# Shaping a nanobody against ribosomal protein bL21

The starting design is a 125-residue nanobody with no well-defined position on its target, the bacterial large ribosomal subunit protein bL21. No experiment stands behind what follows: structures and binding outcomes alike are predictions.

Target: MYAIIEAKGFQFRVSPDDIIKIPYTEGKEGDKIRFDKVLFYHDGKKHVVGTPYIPGMYVEAEIVRHGREKKILVFRYIRRENMRRLKGHRQPFTEVKILKIAKEE

Starting nanobody: EVQLVESGGGLVQPGGSLRLSCAASGVTSSNYVMGWFRQAPGKGREFVATHLSEGGTDRTNYADSVKGRFTISRDNAGNSVYLQMNSLRAEDTAVYYCLFLAFPKDNKHLVSKYWGQGTQVTVSS

Co-folded model of the target and the binder:
Amino acid sequence: MYAIIEAKGFQFRVSPDDIIKIPYTEGKEGDKIRFDKVLFYHDGKKHVVGTPYIPGMYVEAEIVRHGREKKILVFRYIRRENMRRLKGHRQPFTEVKILKIAKEE
Amino acid sequence: EVQLVESGGGLVQPGGSLRLSCAASGVTSSNYVMGWFRQAPGKGREFVATHLSEGGTDRTNYADSVKGRFTISRDNAGNSVYLQMNSLRAEDTAVYYCLFLAFPKDNKHLVSKYWGQGTQVTVSS
Repeated sequence: MYAIIEAKGFQFRVSPDDIIKIPYTEGKEGDKIRFDKVLFYHDGKKHVVGTPYIPGMYVEAEIVRHGREKKILVFRYIRRENMRRLKGHRQPFTEVKILKIAKEE
Repeated sequence: EVQLVESGGGLVQPGGSLRLSCAASGVTSSNYVMGWFRQAPGKGREFVATHLSEGGTDRTNYADSVKGRFTISRDNAGNSVYLQMNSLRAEDTAVYYCLFLAFPKDNKHLVSKYWGQGTQVTVSS
């Protein structure tokens, strides 16, 4: 079984025990978080599509760690300096472990 | 970028038939949902039918109100989905929207979700 969730403006396919990278999310390792924007759910036999979200459905996850992506070069125009600067940037992310896909009572 | 084009809408008498089509361009995913939702004036968007393609298997799902009257199918050669609508009723009058939801096999890549612009279906004597 799996779900499609929306988190931080992106959509993710998730199943229990998956580890996914999402944009940085505040919290300590071990903290529980809930994704309540569930677009799609498949239980192995039937599927449900949300309009836009499945009412009462959520995905619970646990923060595993935080990190930063590989260094990338970011080109910026800074008007007041009248110069363009090339600088390195590493996008922060949060890895979470999917614990369960559930429905509210 | 994916684009969806719906066609096949129109005016039809009760008991008549229409066939809607939705063509998706710019997509080659083998894991996706395509389907149809509809919206009558002043109401929310309602599920009609979906076709799930996953791992070489195909599954369909229908709203109870359309079971036995509507059939969803897809083009084997392309990313198109069709809705055959038979025994149409006045209550089927709505703007019909195509949904495309593509998802990767792994959890490292983004899911893509797109809606079409809609095609009007009017069932009126």

Numbering runs sequentially along each chain, without an antibody scheme. Every swap is in the nanobody, and each mutant is compared with the working design, the best one so far.

## 1. E54W

E54, in CDR2, has no assignable partner while the nanobody's position is uncertain. With tryptophan here, predicted affinity decreases. The mutant also fails to settle on the target, so no contact explains the loss.

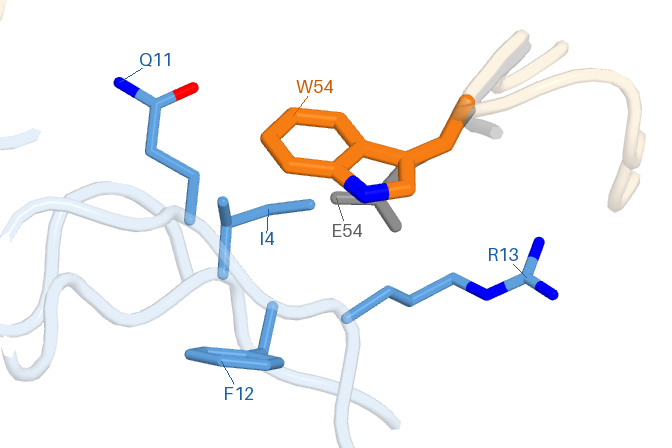
E54W near target I4, Q11, F12 and R13, with the old binder overlaid on the new pose (old side chain gray, new orange, target residues blue). In every panel, a dashed line is a polar contact in that particular model; the text counts only contacts that most of the models share.

## 2. N31Y and E54M

This mutant puts an aromatic ring at CDR1 position 31 and a flexible, nonpolar chain at 54, neither site having known contacts. The pair is predicted to impair binding. Placement remains uncertain, and the two effects cannot be separated.

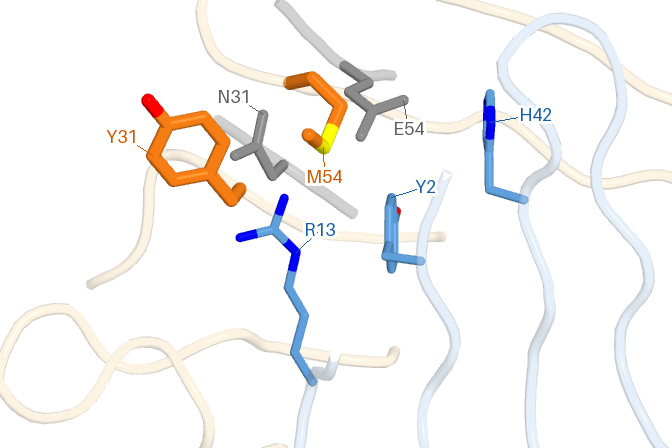
N31Y and E54M with target Y2, R13 and H42.

## 3. E54V and L110E

These swaps remove a negative charge from CDR2 and add one to CDR3, again at residues without defined partners. Predicted affinity falls. No reliable binding position emerges to show why.

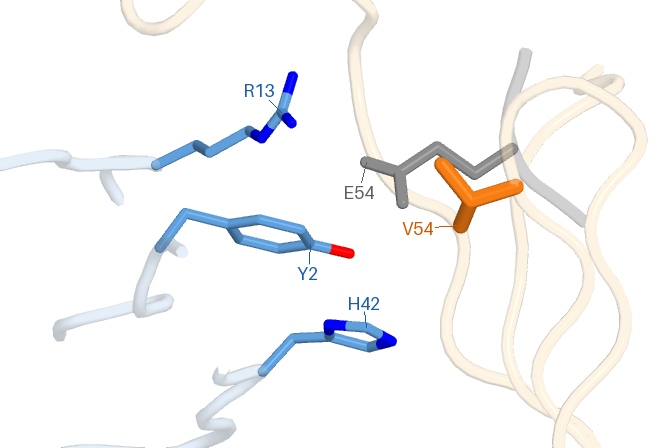
E54V with target Y2, R13 and H42.

## 4. E54I

Isoleucine alone now replaces the still unplaced glutamate. The swap is expected to reduce affinity, and docking stays ambiguous. All four mutants with a hydrophobic residue at 54 fare worse, suggesting that the carboxylate is useful. The starting sequence remains the working design.

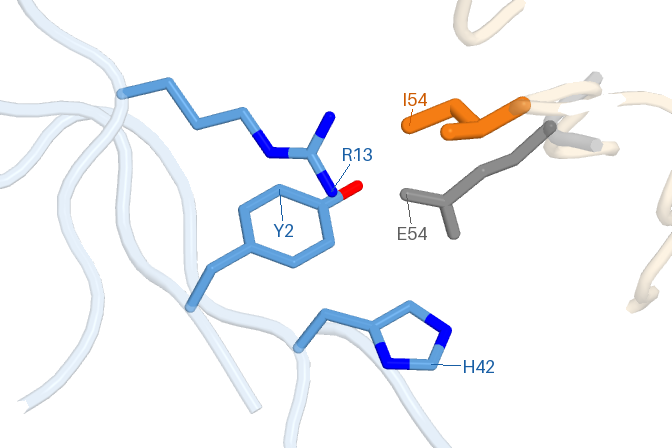
E54I with target Y2, R13 and H42.

## 5. K108P

K108 lies in CDR3, with no established contact. When proline replaces it, predicted affinity increases, and this mutant becomes the working design.

The nanobody now adopts a defined position, although P108 only grazes target R13. Proline restricts the backbone and may hold the loop in a suitable shape. Removing a positive charge near an arginine could also help.

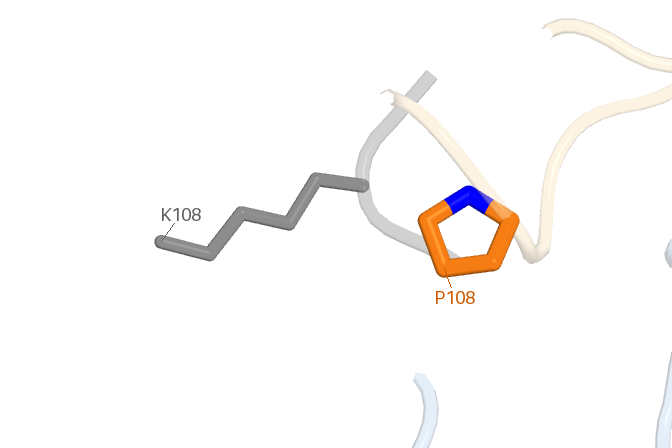
K108P, with the old binder overlaid on the new pose and no target residue close enough to draw.

## 6. K113T

In CDR3, K113 forms a salt bridge with target E6 and rests against target Q11. Shortening it to threonine is predicted to be deleterious.

T113 loses the bridge and scarcely reaches Q11. Nanobody L110 and V111 pick up contacts with target F10 and F12, respectively, but these apparently do not replace lysine's reach and charge.

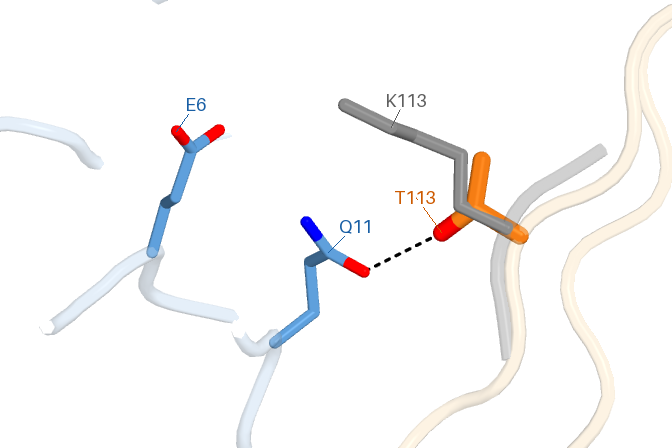
K113T with target E6 and Q11.

## 7. P108L and V111M

P108 brushes target R13, while V111 nestles against target I4, Q11 and R13 and hydrogen-bonds to Q11, backbone to backbone. With both replaced, predicted affinity falls.

The defined binding position disappears. Leucine frees the backbone that proline restrained, and methionine lacks valine's compact, strand-favoring shape, so either swap could be responsible.

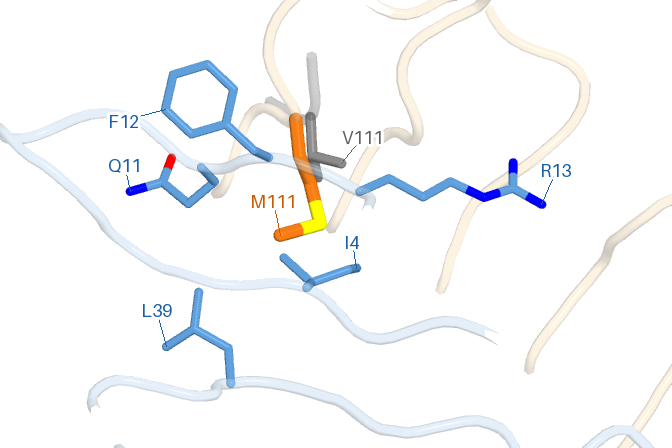
V111M overlaid on the earlier design's pose, with target I4, Q11, F12, R13 and L39.

## 8. R59D and S112Y

R59, in CDR2, lies against target K45 and hydrogen-bonds to its backbone. S112, in CDR3, has no lasting target contact. Together the swaps are predicted to improve binding, and both join the working design.

D59 forms a salt bridge with target K46 and hydrogen-bonds to the backbone and side chain of target H47. An acid plausibly suits this lysine-bearing loop better than arginine does. Y112 finds no partner, though an indirect contribution remains possible. Elsewhere, nanobody F103 meets target R13, and K113 loses its bridge to target E6, which therefore seems dispensable.

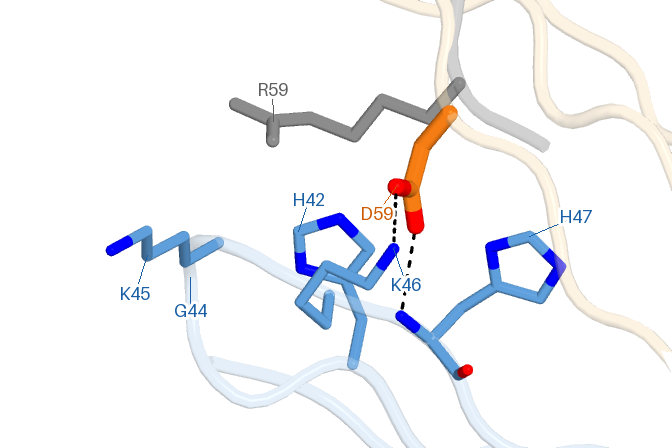
R59D with target H42, K45, K46 and H47.

## 9. N31D and S53V

Neither N31 in CDR1 nor S53 in CDR2 touches the target consistently. Changing both is expected to enhance affinity, and the pair is carried into the working design.

D31 and V53 make no persistent contact either, so the interface does not explain the gain. Loop shape or overall charge might be involved.

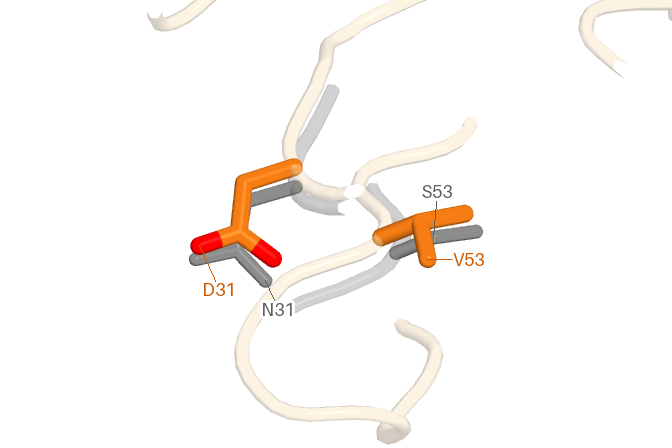
N31D and S53V, with no target residue close enough to draw.

## 10. F103I

The ring of F103, in CDR3, lies against target I4 and R13. With isoleucine in its place, predicted affinity decreases sharply.

I103 retains R13 but loses I4. Nanobody P108 also loses a hydrogen bond that its backbone now makes to R13, while L110 gains contact with target F10. Hydrophobicity alone seems insufficient: a broad, flat ring can probably span I4 and the arginine in a way that a branched chain cannot.

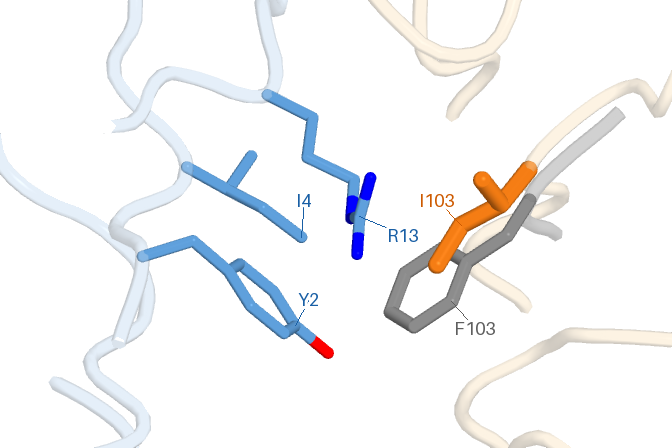
F103I with target Y2, I4 and R13.

## 11. P108I and L110F

P108 bonds through its backbone to target R13, and L110 leans on target F12. This pair of swaps is predicted to impair binding.

F110 reaches both F10 and F12 of the target, and nanobody V111 also meets F12, but I108 only skims R13. The extra hydrophobic contact may not repay the loss of proline's restraint and the hydrogen bond.

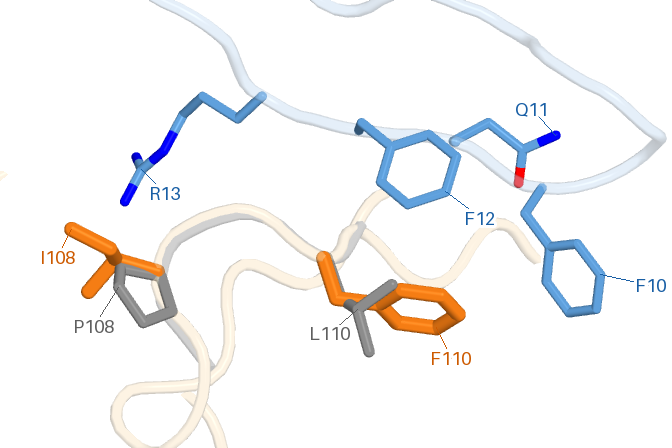
P108I and L110F with target F10, Q11, F12 and R13.

## 12. L52I and V111A

L52, in CDR2, fits against target F40, H42 and H47, while V111 covers target I4, Q11 and R13. With isoleucine and alanine at these sites, predicted affinity falls steeply.

I52 loses H42. A111 preserves the backbone bond to Q11 but gives up valine's side-chain contacts. A new salt bridge from nanobody D31 to target R13 does not rescue the mutant. Poorer packing at either or both sites is the likely cause.

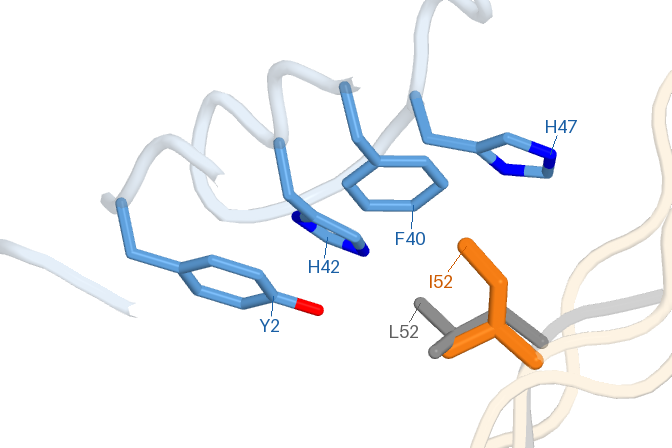
L52I with target Y2, F40, H42 and H47.

## 13. D59S and F103L

In the working design, D59 hydrogen-bonds to the backbone and side chain of target H47, and F103 covers target I4 and R13. The double swap is expected to reduce affinity.

S59 keeps only the side-chain bond. L103 makes glancing contact with target Y2, I4 and R13, while the backbone of nanobody P104 gains a bond to R13. Both altered sites appear to hold less well, and either may account for the decline.

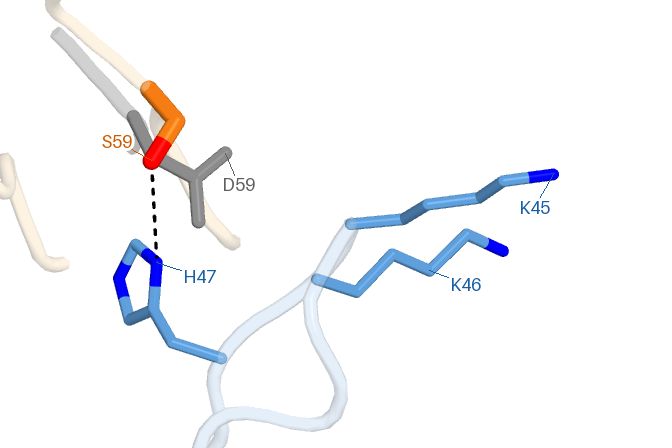
D59S with target K45, K46 and H47.

## 14. V33I

V33, in CDR1, sits against target F40. Lengthening it by one carbon is predicted to be deleterious.

I33 still meets F40, and nanobody V111 gains target F12. However, L52 loses target H42, and D59 loses its bond to the target H47 backbone. The added bulk probably nudges CDR2 out of its close fit.

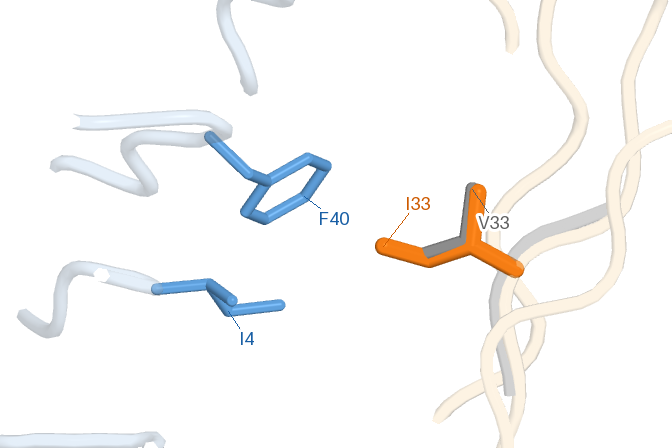
V33I with target I4 and F40.

## 15. L110K and K113W

L110 contacts target F12, and K113 lies along target Q11. When they become lysine and tryptophan, predicted affinity decreases.

K110 has no stable partner, whereas W113 hydrogen-bonds to Q11 and reaches target L39. Nanobody L101 gains target I4, and F103 gains target Y2 and F40, but L52 loses F40 and V111 loses its backbone bond to Q11. A charge poorly suited to F12, or a bulky ring disturbing the backbone pairing, could outweigh the gains.

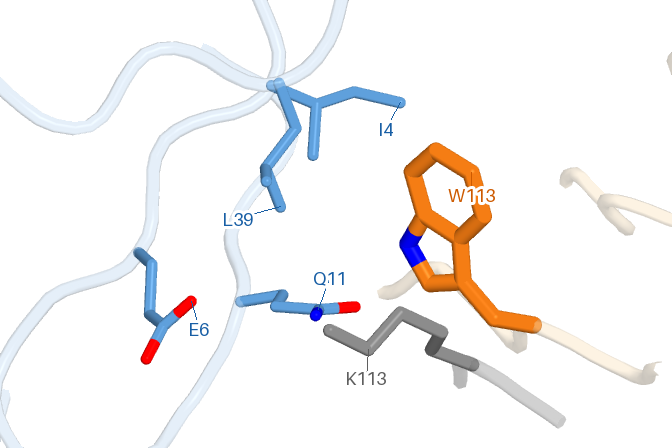
K113W with target I4, E6, Q11 and L39.

## 16. H109M

H109, in CDR3, hydrogen-bonds to the backbone of target R13 through both its main chain and its ring, and rests against target D18 and I20. Methionine here is predicted to impair binding severely.

M109 keeps the main-chain bond and the I20 contact, but loses the side-chain bond and D18. The site seems to need a polar ring that can pack and hydrogen-bond at once.

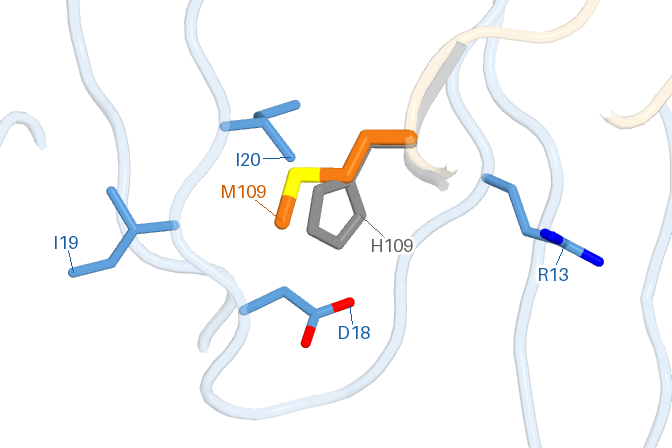
H109M with target R13, D18, I19 and I20.

## 17. T50P and F103G

T50, in CDR2, hydrogen-bonds to target H47 and touches target V49, while F103 lies over target I4 and R13. With proline and glycine substituted, predicted affinity falls markedly.

Neither new residue holds a contact, and the nanobody shifts. Its Y32, M34 and V53 find target R13, V49 and H47, respectively, but V33 and L52 leave target F40, and F37 leaves V49. Proline may distort the strand while glycine leaves a gap, though their shares cannot be separated.

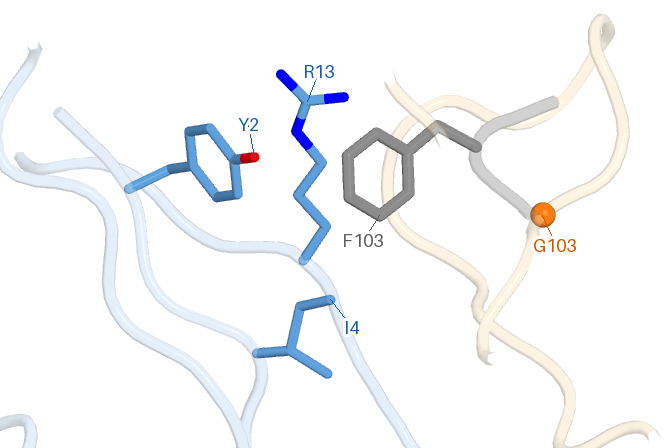
F103G with target Y2, I4 and R13.

## What this target wants from a binder

The best design is mutant 9, carrying N31D, S53V, R59D, K108P and S112Y. It has a confidently modelled interface and is predicted to bind far better than the start.

Final nanobody: EVQLVESGGGLVQPGGSLRLSCAASGVTSSDYVMGWFRQAPGKGREFVATHLVEGGTDDTNYADSVKGRFTISRDNAGNSVYLQMNSLRAEDTAVYYCLFLAFPKDNPHLVYKYWGQGTQVTVSS

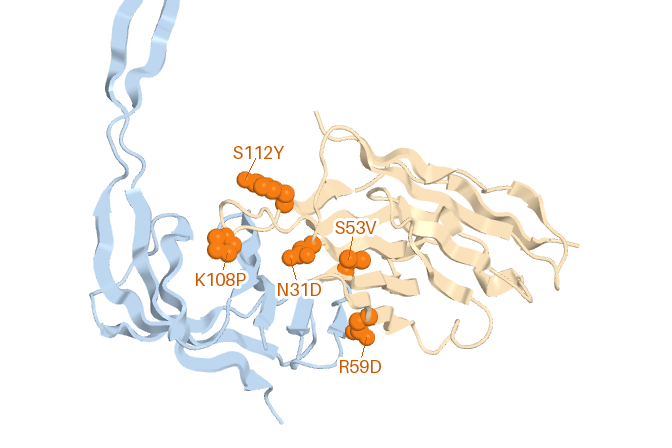
The final complex, target pale blue and nanobody pale orange, with side chains that differ from the start as orange spheres.

Along the target strand from Q11 to R13, the predictions favor a CDR3 that pairs backbone to backbone through H109 and V111. They favor proline at 108, histidine at 109 beside target D18 and I20, and phenylalanine at 103 over target I4 and R13. L110, V111 and the long chain of K113 complete this surface, although their support comes partly from combined swaps.

Around target F40 and H47, the predictions favor closely fitting V33 and L52, with T50, D59 and framework N61 supplying hydrogen bonds to H47. Framework F37 and F47 cover target V49 and T51. Nanobody E54 hydrogen-bonds to target Y2 and forms a salt bridge with R13, which may explain its earlier resistance to replacement.

The predictions argue against hydrophobic replacements for the nanobody's E54 or H109, loss of the ring at 103, and extra bulk at 33. New contacts seem to bring little benefit when they cost existing hydrogen bonds or close packing.